User: The target is a DUF4911 domain-containing protein from Syntrophomonadaceae.

Target sequence: MINITGEIYVKINPQNIDILTKFIEAYDNLGIVSTVDRSCGLVVIRGTVDTYPELMDILKNLPFEVEFQ

Starting binder: QNPKERFLNLLRLFLKRLRKAVEKGEPVKASEIEALFEFLFSMENDDEIRFSDKEIIKAAYSLVEELAKENGGGLDPSDIKKIIKAMEEILQ

A model of the two together, with the target as the first chain:
């Protein structure tokens, strides 16, 4: 059925979680950000098969360090 | 990773989504566009971004506020086109 997950796990500085969430969720139907562990800065961005490439482009171009998991 | 290139790429992605709203004939809430500009302003202290690019972004933000006041917080496709045009100077 579906072999592709729309989930992207990243670690960022915890202080940037709220601004990342605001930025991603300002895009209509792009993705949803959920905090997995706020103290560690671990978040998951859930998109779709259709939005995954755009989500990756955005995450690679953020003005702060992003560690993909 | 070059902070200026990341800034320009984010701007391109932002403009792409605004152009989609215009193509669909869909209005956009000014507050959502302002949130995106506030994120872009977080780069204001980055010395690698040209002062002129920062001024254009500030002018575009002011334009959003003016249009929102006139239209009660909603931006129609013609308003969005004005914002896109103001921002395109950064990209050429």
């Amino acid at each position: 059925m579906i072999n592709i997950t729309g989930e992207i796990y990243v670690k960022i500085n915890p202080q940037n979680i709220d601004i990342l969430t605001k930025f991603i969720e300002a895009y209509d139907n792009l993705g949803i950000v959920s905090t997995v562990d706020r103290s560690c800065g671990l978040v998951v961005i859930r998109g779709t098969v259709d939005t995954y490439p755009e989500l990756m482009d955005i995450l690679k171009n953020l003005p702060f360090e992003v560690e993909f998991q | 990773q070059n902070p200026k290139e990341r800034f320009l790429n984010l701007l391109r992605l932002f403009l792409k989504r605004l152009r989609k709203a215009v193509e669909k004939g869909e209005p956009v809430k000014a507050s959502e566009i302002e949130a995106l500009f506030e994120f872009l302003f977080s780069m204001e202290n980055d010395d690698e971004i040209r002062f002129s690019d920062k001024e254009i972004i500030k002018a575009a933000y002011s334009l959003v506020e003016e249009l929102a006041k006139e239209n009660g917080g909603g931006l129609d496709p013609s308003d969005i086109k004005k914002i896109i045009k103001a921002m395109e100077e950064i990209l050429q």

Expert: All structures and binding outcomes here come from computation, not experiment.

User: How do F39→L in the binder's second helix and G72→R in a loop look for binding?

Expert: Unremarkable, with predicted binding about unchanged. F39 lies against target I19, F23, L62, P63 and F64. The smaller leucine lets go of L62 and F64, while binder A35 picks up target F23. Position 72 has no steady contact either way. The starting design remains the reference.

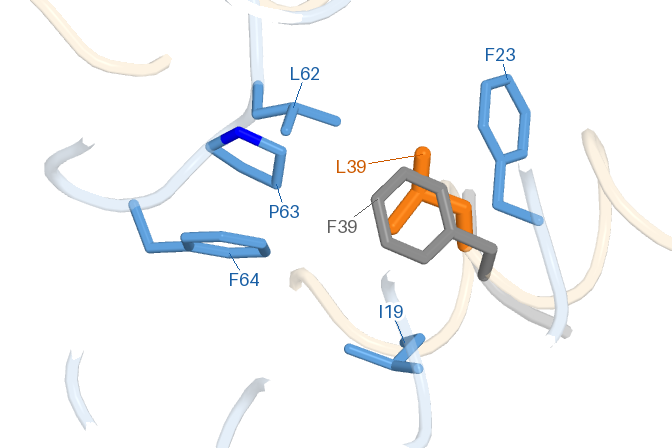
F39→L beside target I19, F23, L62, P63 and F64, with the old side chain gray, the new one orange and the target blue. Throughout, dashed lines are the polar contacts of just the one model drawn; the text follows the consensus of the predictions, so the two can differ.

User: What happens to affinity with L36→V in helix 2?

Expert: Predicted affinity holds roughly steady, though the variant's placement is uncertain. L36 rests on target F23, and whether the shorter valine still does is unknown. The reference stays.

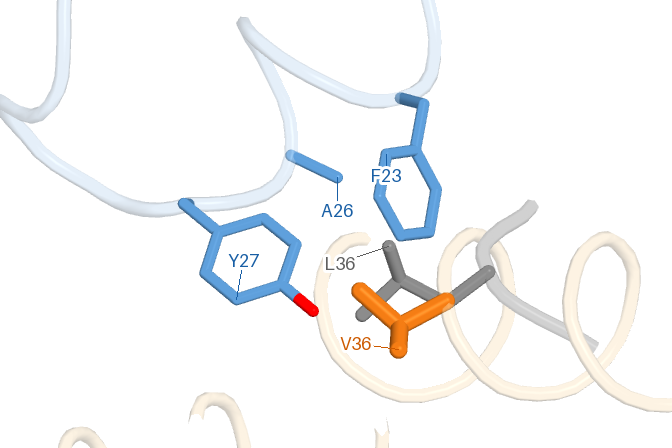
L36→V near target F23, A26 and Y27.

User: Could R17→S in helix 1, with S42→A and M43→I in helix 2, cost the binder some grip?

Expert: Yes, the predicted grip loosens, and no reliable pose emerges. R17 normally lies on target Y27, hydrogen-bonds to the D28 backbone and forms a salt bridge with E54, which serine is probably too short to match. But S42 grazes target I19 and M43 meets P63, so the cause could lie there too.

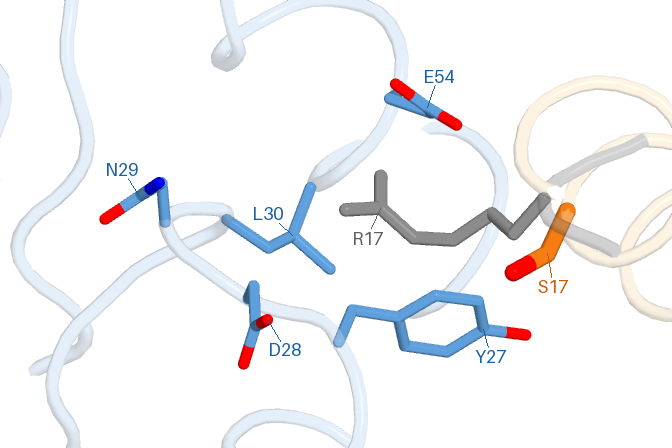
R17→S near target Y27, D28 and E54.

User: Determine whether binding rises after L13→F in helix 1, plus E32→K and F39→Y in helix 2.

Expert: No, predicted binding falls, with no dependable pose. In the reference, L13 sits against target D57 and I58, E32 brushes A26, and F39 covers the nonpolar patch around F23. Extra bulk at 13 or a buried hydroxyl at 39 might fit poorly, but the replacements cannot be separated.

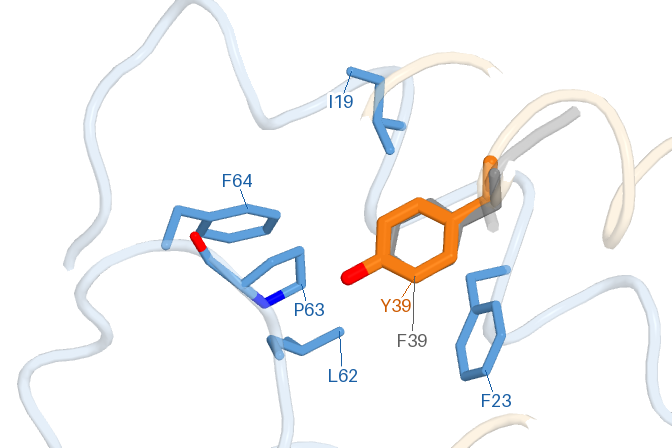
F39→Y among target I19, F23, L62, P63 and F64.

User: Does the I56→K variant, altered in helix 3, hold on more tightly?

Expert: Seemingly yes, by the prediction, and it becomes the reference. Neither side chain touches the target steadily. Elsewhere, binder E32 gains a backbone hydrogen bond with target Y27, and binder L10 leaves target N61. The benefit looks indirect, and the contacts do not explain it.

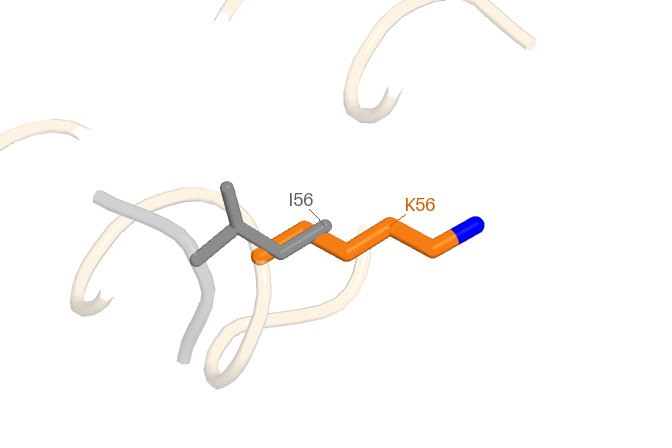
I56→K, with no target residue close enough to draw.

User: Is binding diminished with F14→Y and R17→Y, both in helix 1?

Expert: Yes, predicted binding is diminished. Y14 keeps phenylalanine's contact with target Y27 and adds packing and a backbone hydrogen bond at A26. Y17 reaches target Y27 and the D28 backbone but gives up the E54 salt bridge. Binder K29 also loses its salt bridge to target D28, so the new hydrogen bonds may not repay what is lost.

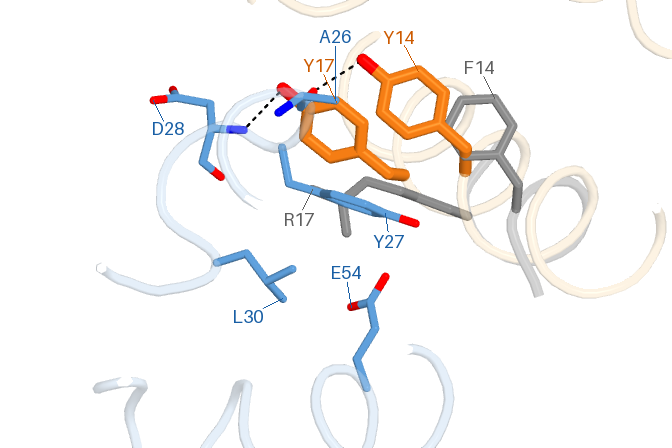
R17→Y and F14→Y near target A26, Y27, D28 and E54.

User: How do L13→M, F14→Y and, in helix 2, S31→K look?

Expert: Poor; predicted binding deteriorates. M13 still meets target D57 and I58, Y14 still meets Y27, and K31 only skims A26, where serine had no steady contact. Binder E32 loses its backbone hydrogen bond with target Y27, but such modest shifts identify no culprit.

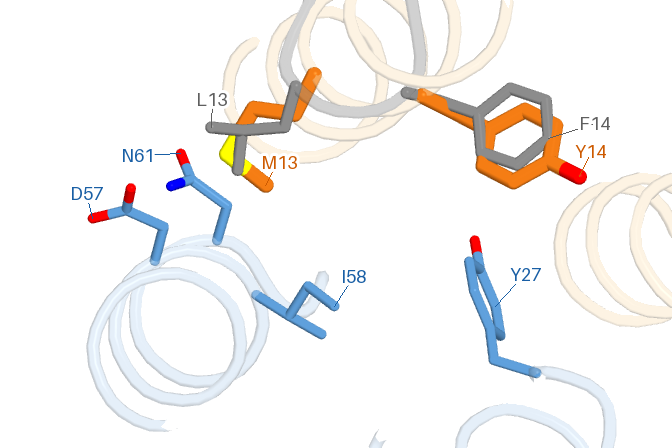
L13→M and F14→Y beside target Y27, D57, I58 and N61.

User: What happens to affinity with F7→S in helix 1, S31→K, and G74→R in a loop?

Expert: Predicted affinity rises, and all three enter the reference. None of the old residues touches the target steadily, and of the new ones only S7 grazes it, at N61 and P63. However, binder P3 now meets target P63, and binder R6 settles against target L62. Removing the bulky ring may let helix 1 sit closer, though this round does not isolate that effect.

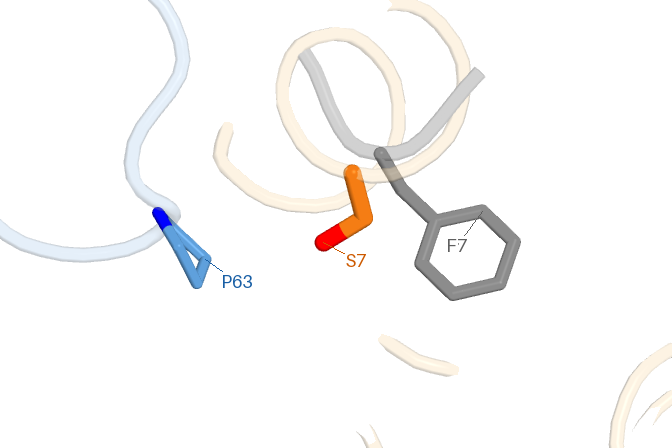
F7→S near target P63.

User: Could F39→L together with S42→I loosen the grip?

Expert: No, the predicted grip tightens, and both are kept. L39 retains only target F23 from phenylalanine's broad patch, while position 42 moves from target I19 to F23 and P63. Binder R17, K31 and E38 gain packing on target Y27, A26 and K22, respectively, though some other contacts lapse. Since F39→L was part of a neutral variant earlier, the nonpolar isoleucine plausibly supplies the gain, alone or in partnership with leucine.

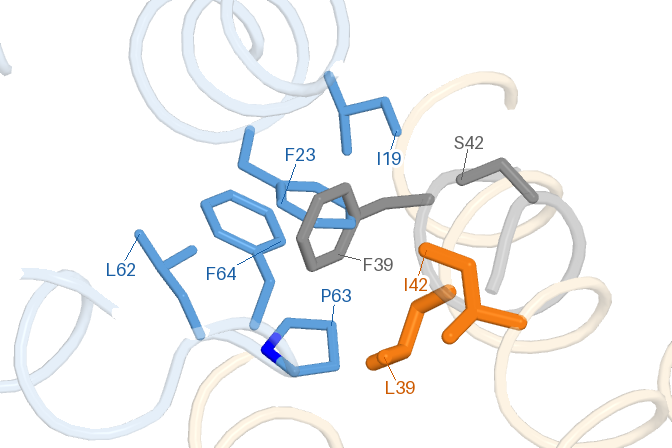
F39→L and S42→I against target I19, F23, L62, P63 and F64.

User: Determine whether binding rises after R17→Y, with A35→L and E38→P in helix 2.

Expert: No, predicted binding falls sharply, and the pose becomes uncertain. In the reference, R17 pairs with target E54, E38 pairs with target K22, and A35 lightly touches target K22, F23 and A26. Both charge pairs are removed, leucine may crowd a tight spot, and proline tends to disrupt helices. Any of these could contribute.

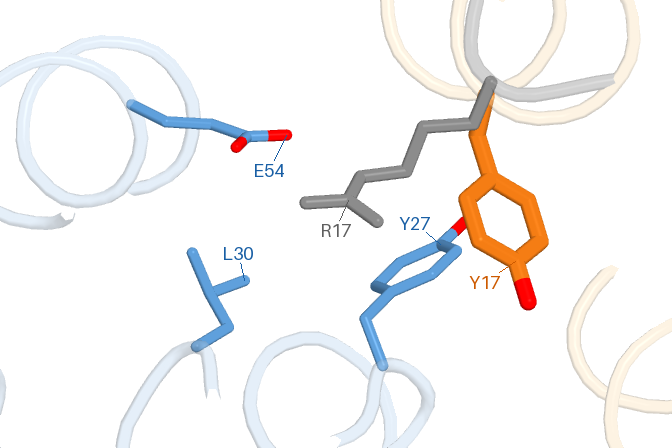
R17→Y, laid onto the earlier design's pose, near target Y27, L30 and E54.

User: Does the variant with N9→V, F14→D and R17→K, all in helix 1, hold on more tightly?

Expert: Seemingly not; its predicted grip is far looser. K17 preserves arginine's contacts with target Y27 and E54. V9 still touches target N61 but cannot make asparagine's hydrogen bond. D14 trades packing on target F23 and Y27 for a hydrogen bond to Y27, and binder L10 also leaves F23. Putting a charge on this aromatic surface is a likely cost.

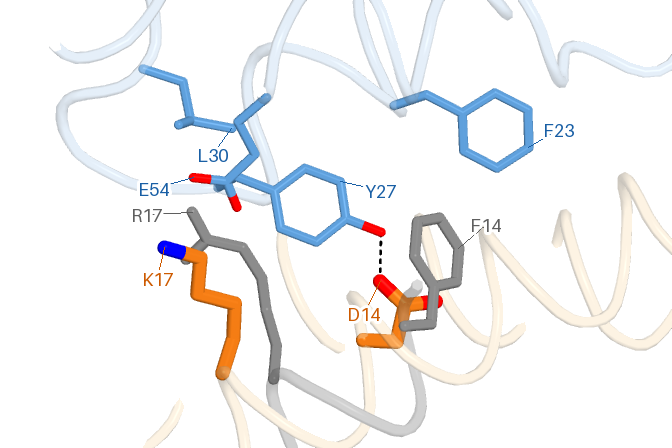
R17→K and F14→D near target F23, Y27 and E54.

User: Is binding diminished by F14→Y alone?

Expert: Yes, predicted binding is diminished. Tyrosine keeps the packing on target F23 and Y27 and even hydrogen-bonds to the F23 backbone. Perhaps burying the hydroxyl costs more than that bond returns, which fits the decline in every variant with a polar group at 14.

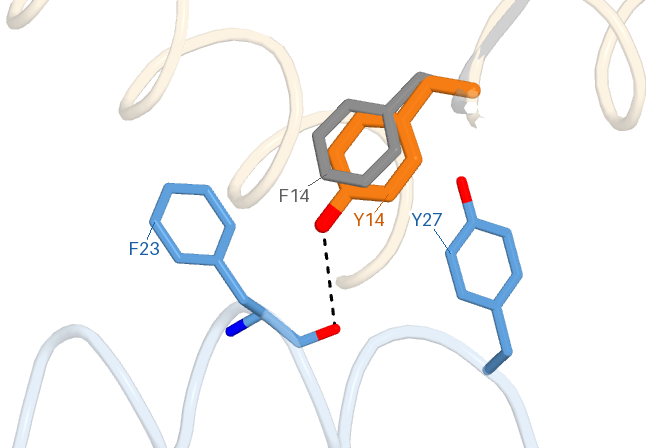
F14→Y against target F23 and Y27.

User: How does A35→I look?

Expert: Very poor; predicted binding deteriorates greatly. Where alanine makes only glancing contact, isoleucine presses on target I19, K22, F23 and Y27. Meanwhile binder E38 loses its packing on target K22 and F23, and binder I42 leaves target P63. Despite gains elsewhere, the larger side chain seems to wedge helix 2 out of position.

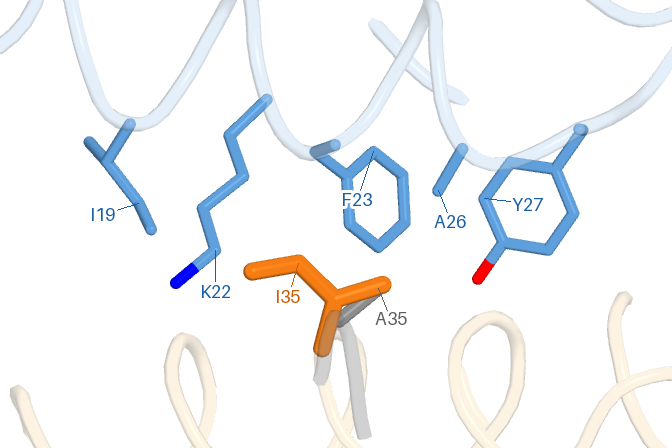
A35→I among target I19, K22, F23, A26 and Y27.

User: What happens to affinity with E32→R?

Expert: Predicted affinity falls steeply. Glutamate lies against target Y27, whereas arginine turns to A26, hydrogen-bonding to its backbone, and forms a salt bridge with D28. Binder L13, F14 and K31 lose target I58, F23 and A26, respectively. The attractive new charge pair may come at the price of a poorer overall fit.

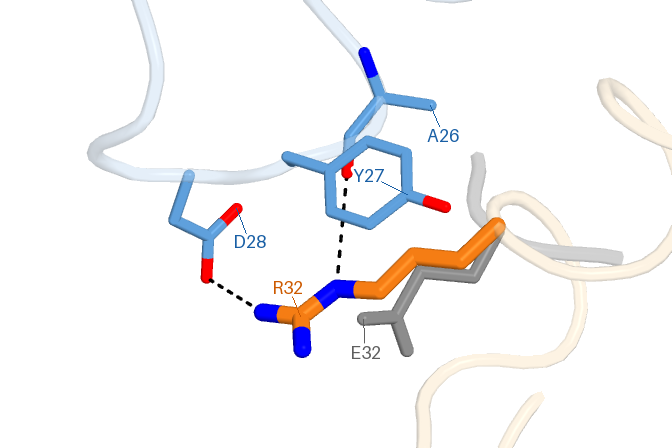
E32→R near target A26, Y27 and D28.

User: Could P3→Q and L13→I, in helix 1, cost some grip?

Expert: No, the predicted grip tightens, and this becomes the reference. Q3 rests on target P63, which proline no longer touches steadily. I13 meets target D57 and I58 just as leucine does. The added contact or isoleucine's shape could be responsible.

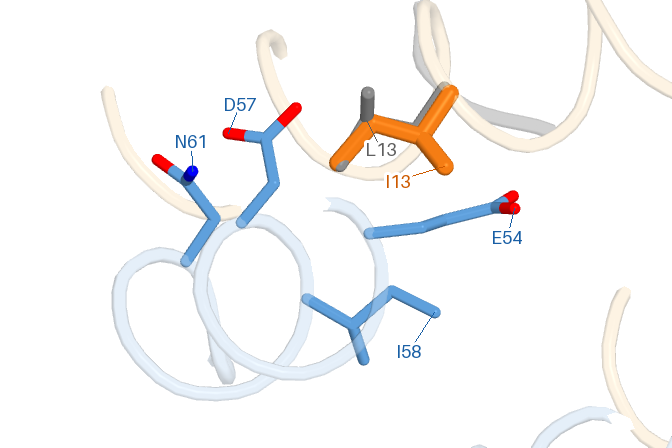
L13→I beside target E54, D57, I58 and N61.

User: Determine whether binding rises after R17→Y with F37→Y in helix 2.

Expert: No, predicted binding stays about flat, so the reference stands. Y17 keeps the packing on target Y27 and replaces the E54 salt bridge with a hydrogen bond. Position 37 has no steady contact either way, while binder E34 gains a salt bridge to target K22. A charge at 17 thus seems dispensable here, so the earlier declines with R17→Y may owe more to its companions.

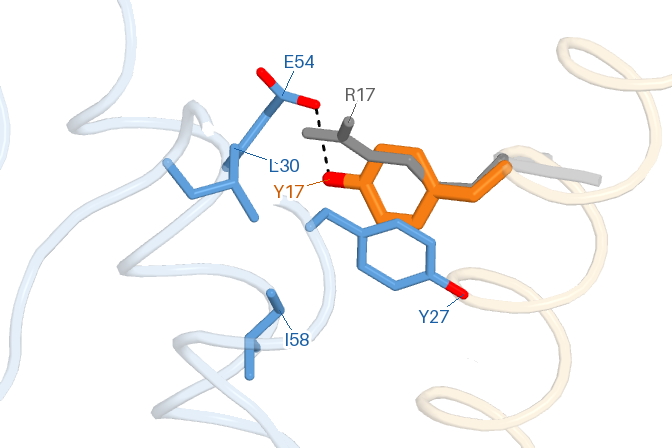
R17→Y near target Y27, L30, E54 and I58.

User: Does the I13→Q variant hold on more tightly?

Expert: Seemingly not; its predicted grip loosens. Isoleucine's packing on target D57 and I58 gives way to faint contact with those residues and N61, and binder E38 loses packing on target K22. A polar amide probably makes a poor partner for target I58.

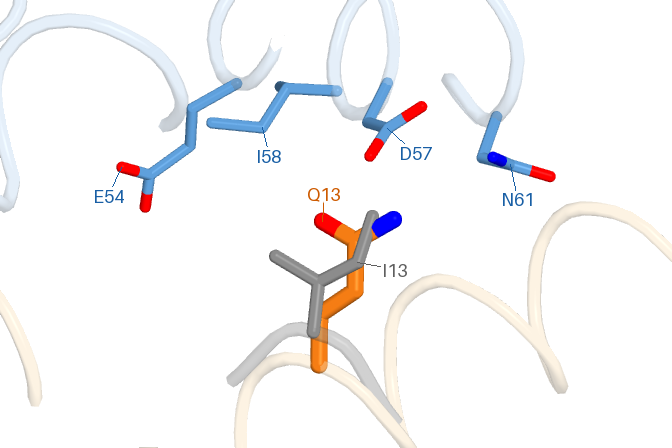
I13→Q beside target D57, I58 and N61.

User: Is binding diminished with I13→V and K31→L?

Expert: Yes, predicted binding is diminished. The shorter valine hardly reaches target D57 and I58. L31 keeps lysine's contact with target A26 but loses its hydrogen bond to the E25 backbone and its salt bridge with D28. Either loss could matter.

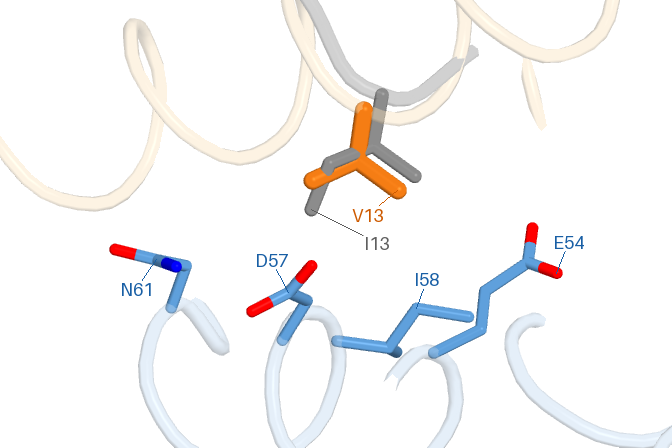
I13→V beside target D57, I58 and N61.

User: How do R6→I and I13→M, both in helix 1, look?

Expert: Very poor; predicted binding deteriorates markedly. I6 still meets target N61 and L62 but lacks arginine's hydrogen bond to the L62 backbone. M13 keeps target D57 and I58, yet binder L10 leaves I58, and binder E38 loses packing on target K22 and F23. The missing hydrogen bond is a plausible cause, although methionine also appeared in an earlier decline.

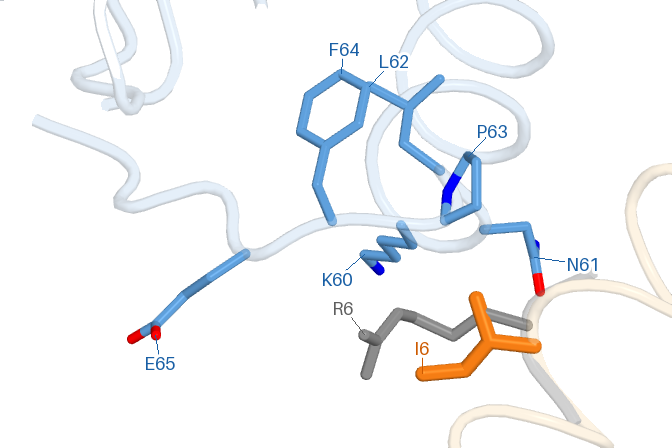
R6→I near target N61, L62 and P63.

User: Which design is best overall, and what does this target want?

Expert: The best carries P3→Q, F7→S, L13→I, S31→K, F39→L, S42→I, I56→K and G74→R. It has a confidently modelled interface and is predicted to bind far better than the start.

Final binder: QNQKERSLNLLRIFLKRLRKAVEKGEPVKAKEIEALFELLFIMENDDEIRFSDKEKIKAAYSLVEELAKENGGRLDPSDIKKIIKAMEEILQ

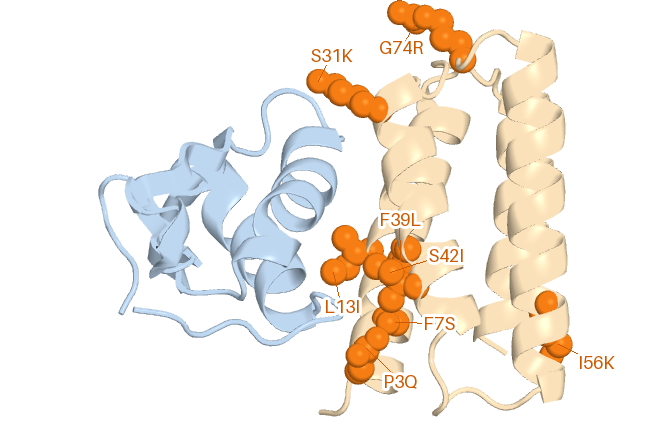
The final complex, with the target pale blue, the binder pale orange and side chains that differ from the start as orange spheres.

The predictions favor a nonpolar center, with binder L10, F14, L39 and I42 on target F23, F14 also on target Y27, and I13 on target I58. Position 35 appears to need a small side chain.

Around that center they favor polar partners: binder R6 for the target's L62 backbone, N9 for N61, K29 and K31 for D28, and E38 for K22, although none is tested alone. Binder 17 seems to accept arginine or tyrosine, both spanning target Y27 and E54.

They disfavor polar groups at binder 13 and 14, bulk at 35 and arginine in place of E32, even when the replacement adds contacts of its own.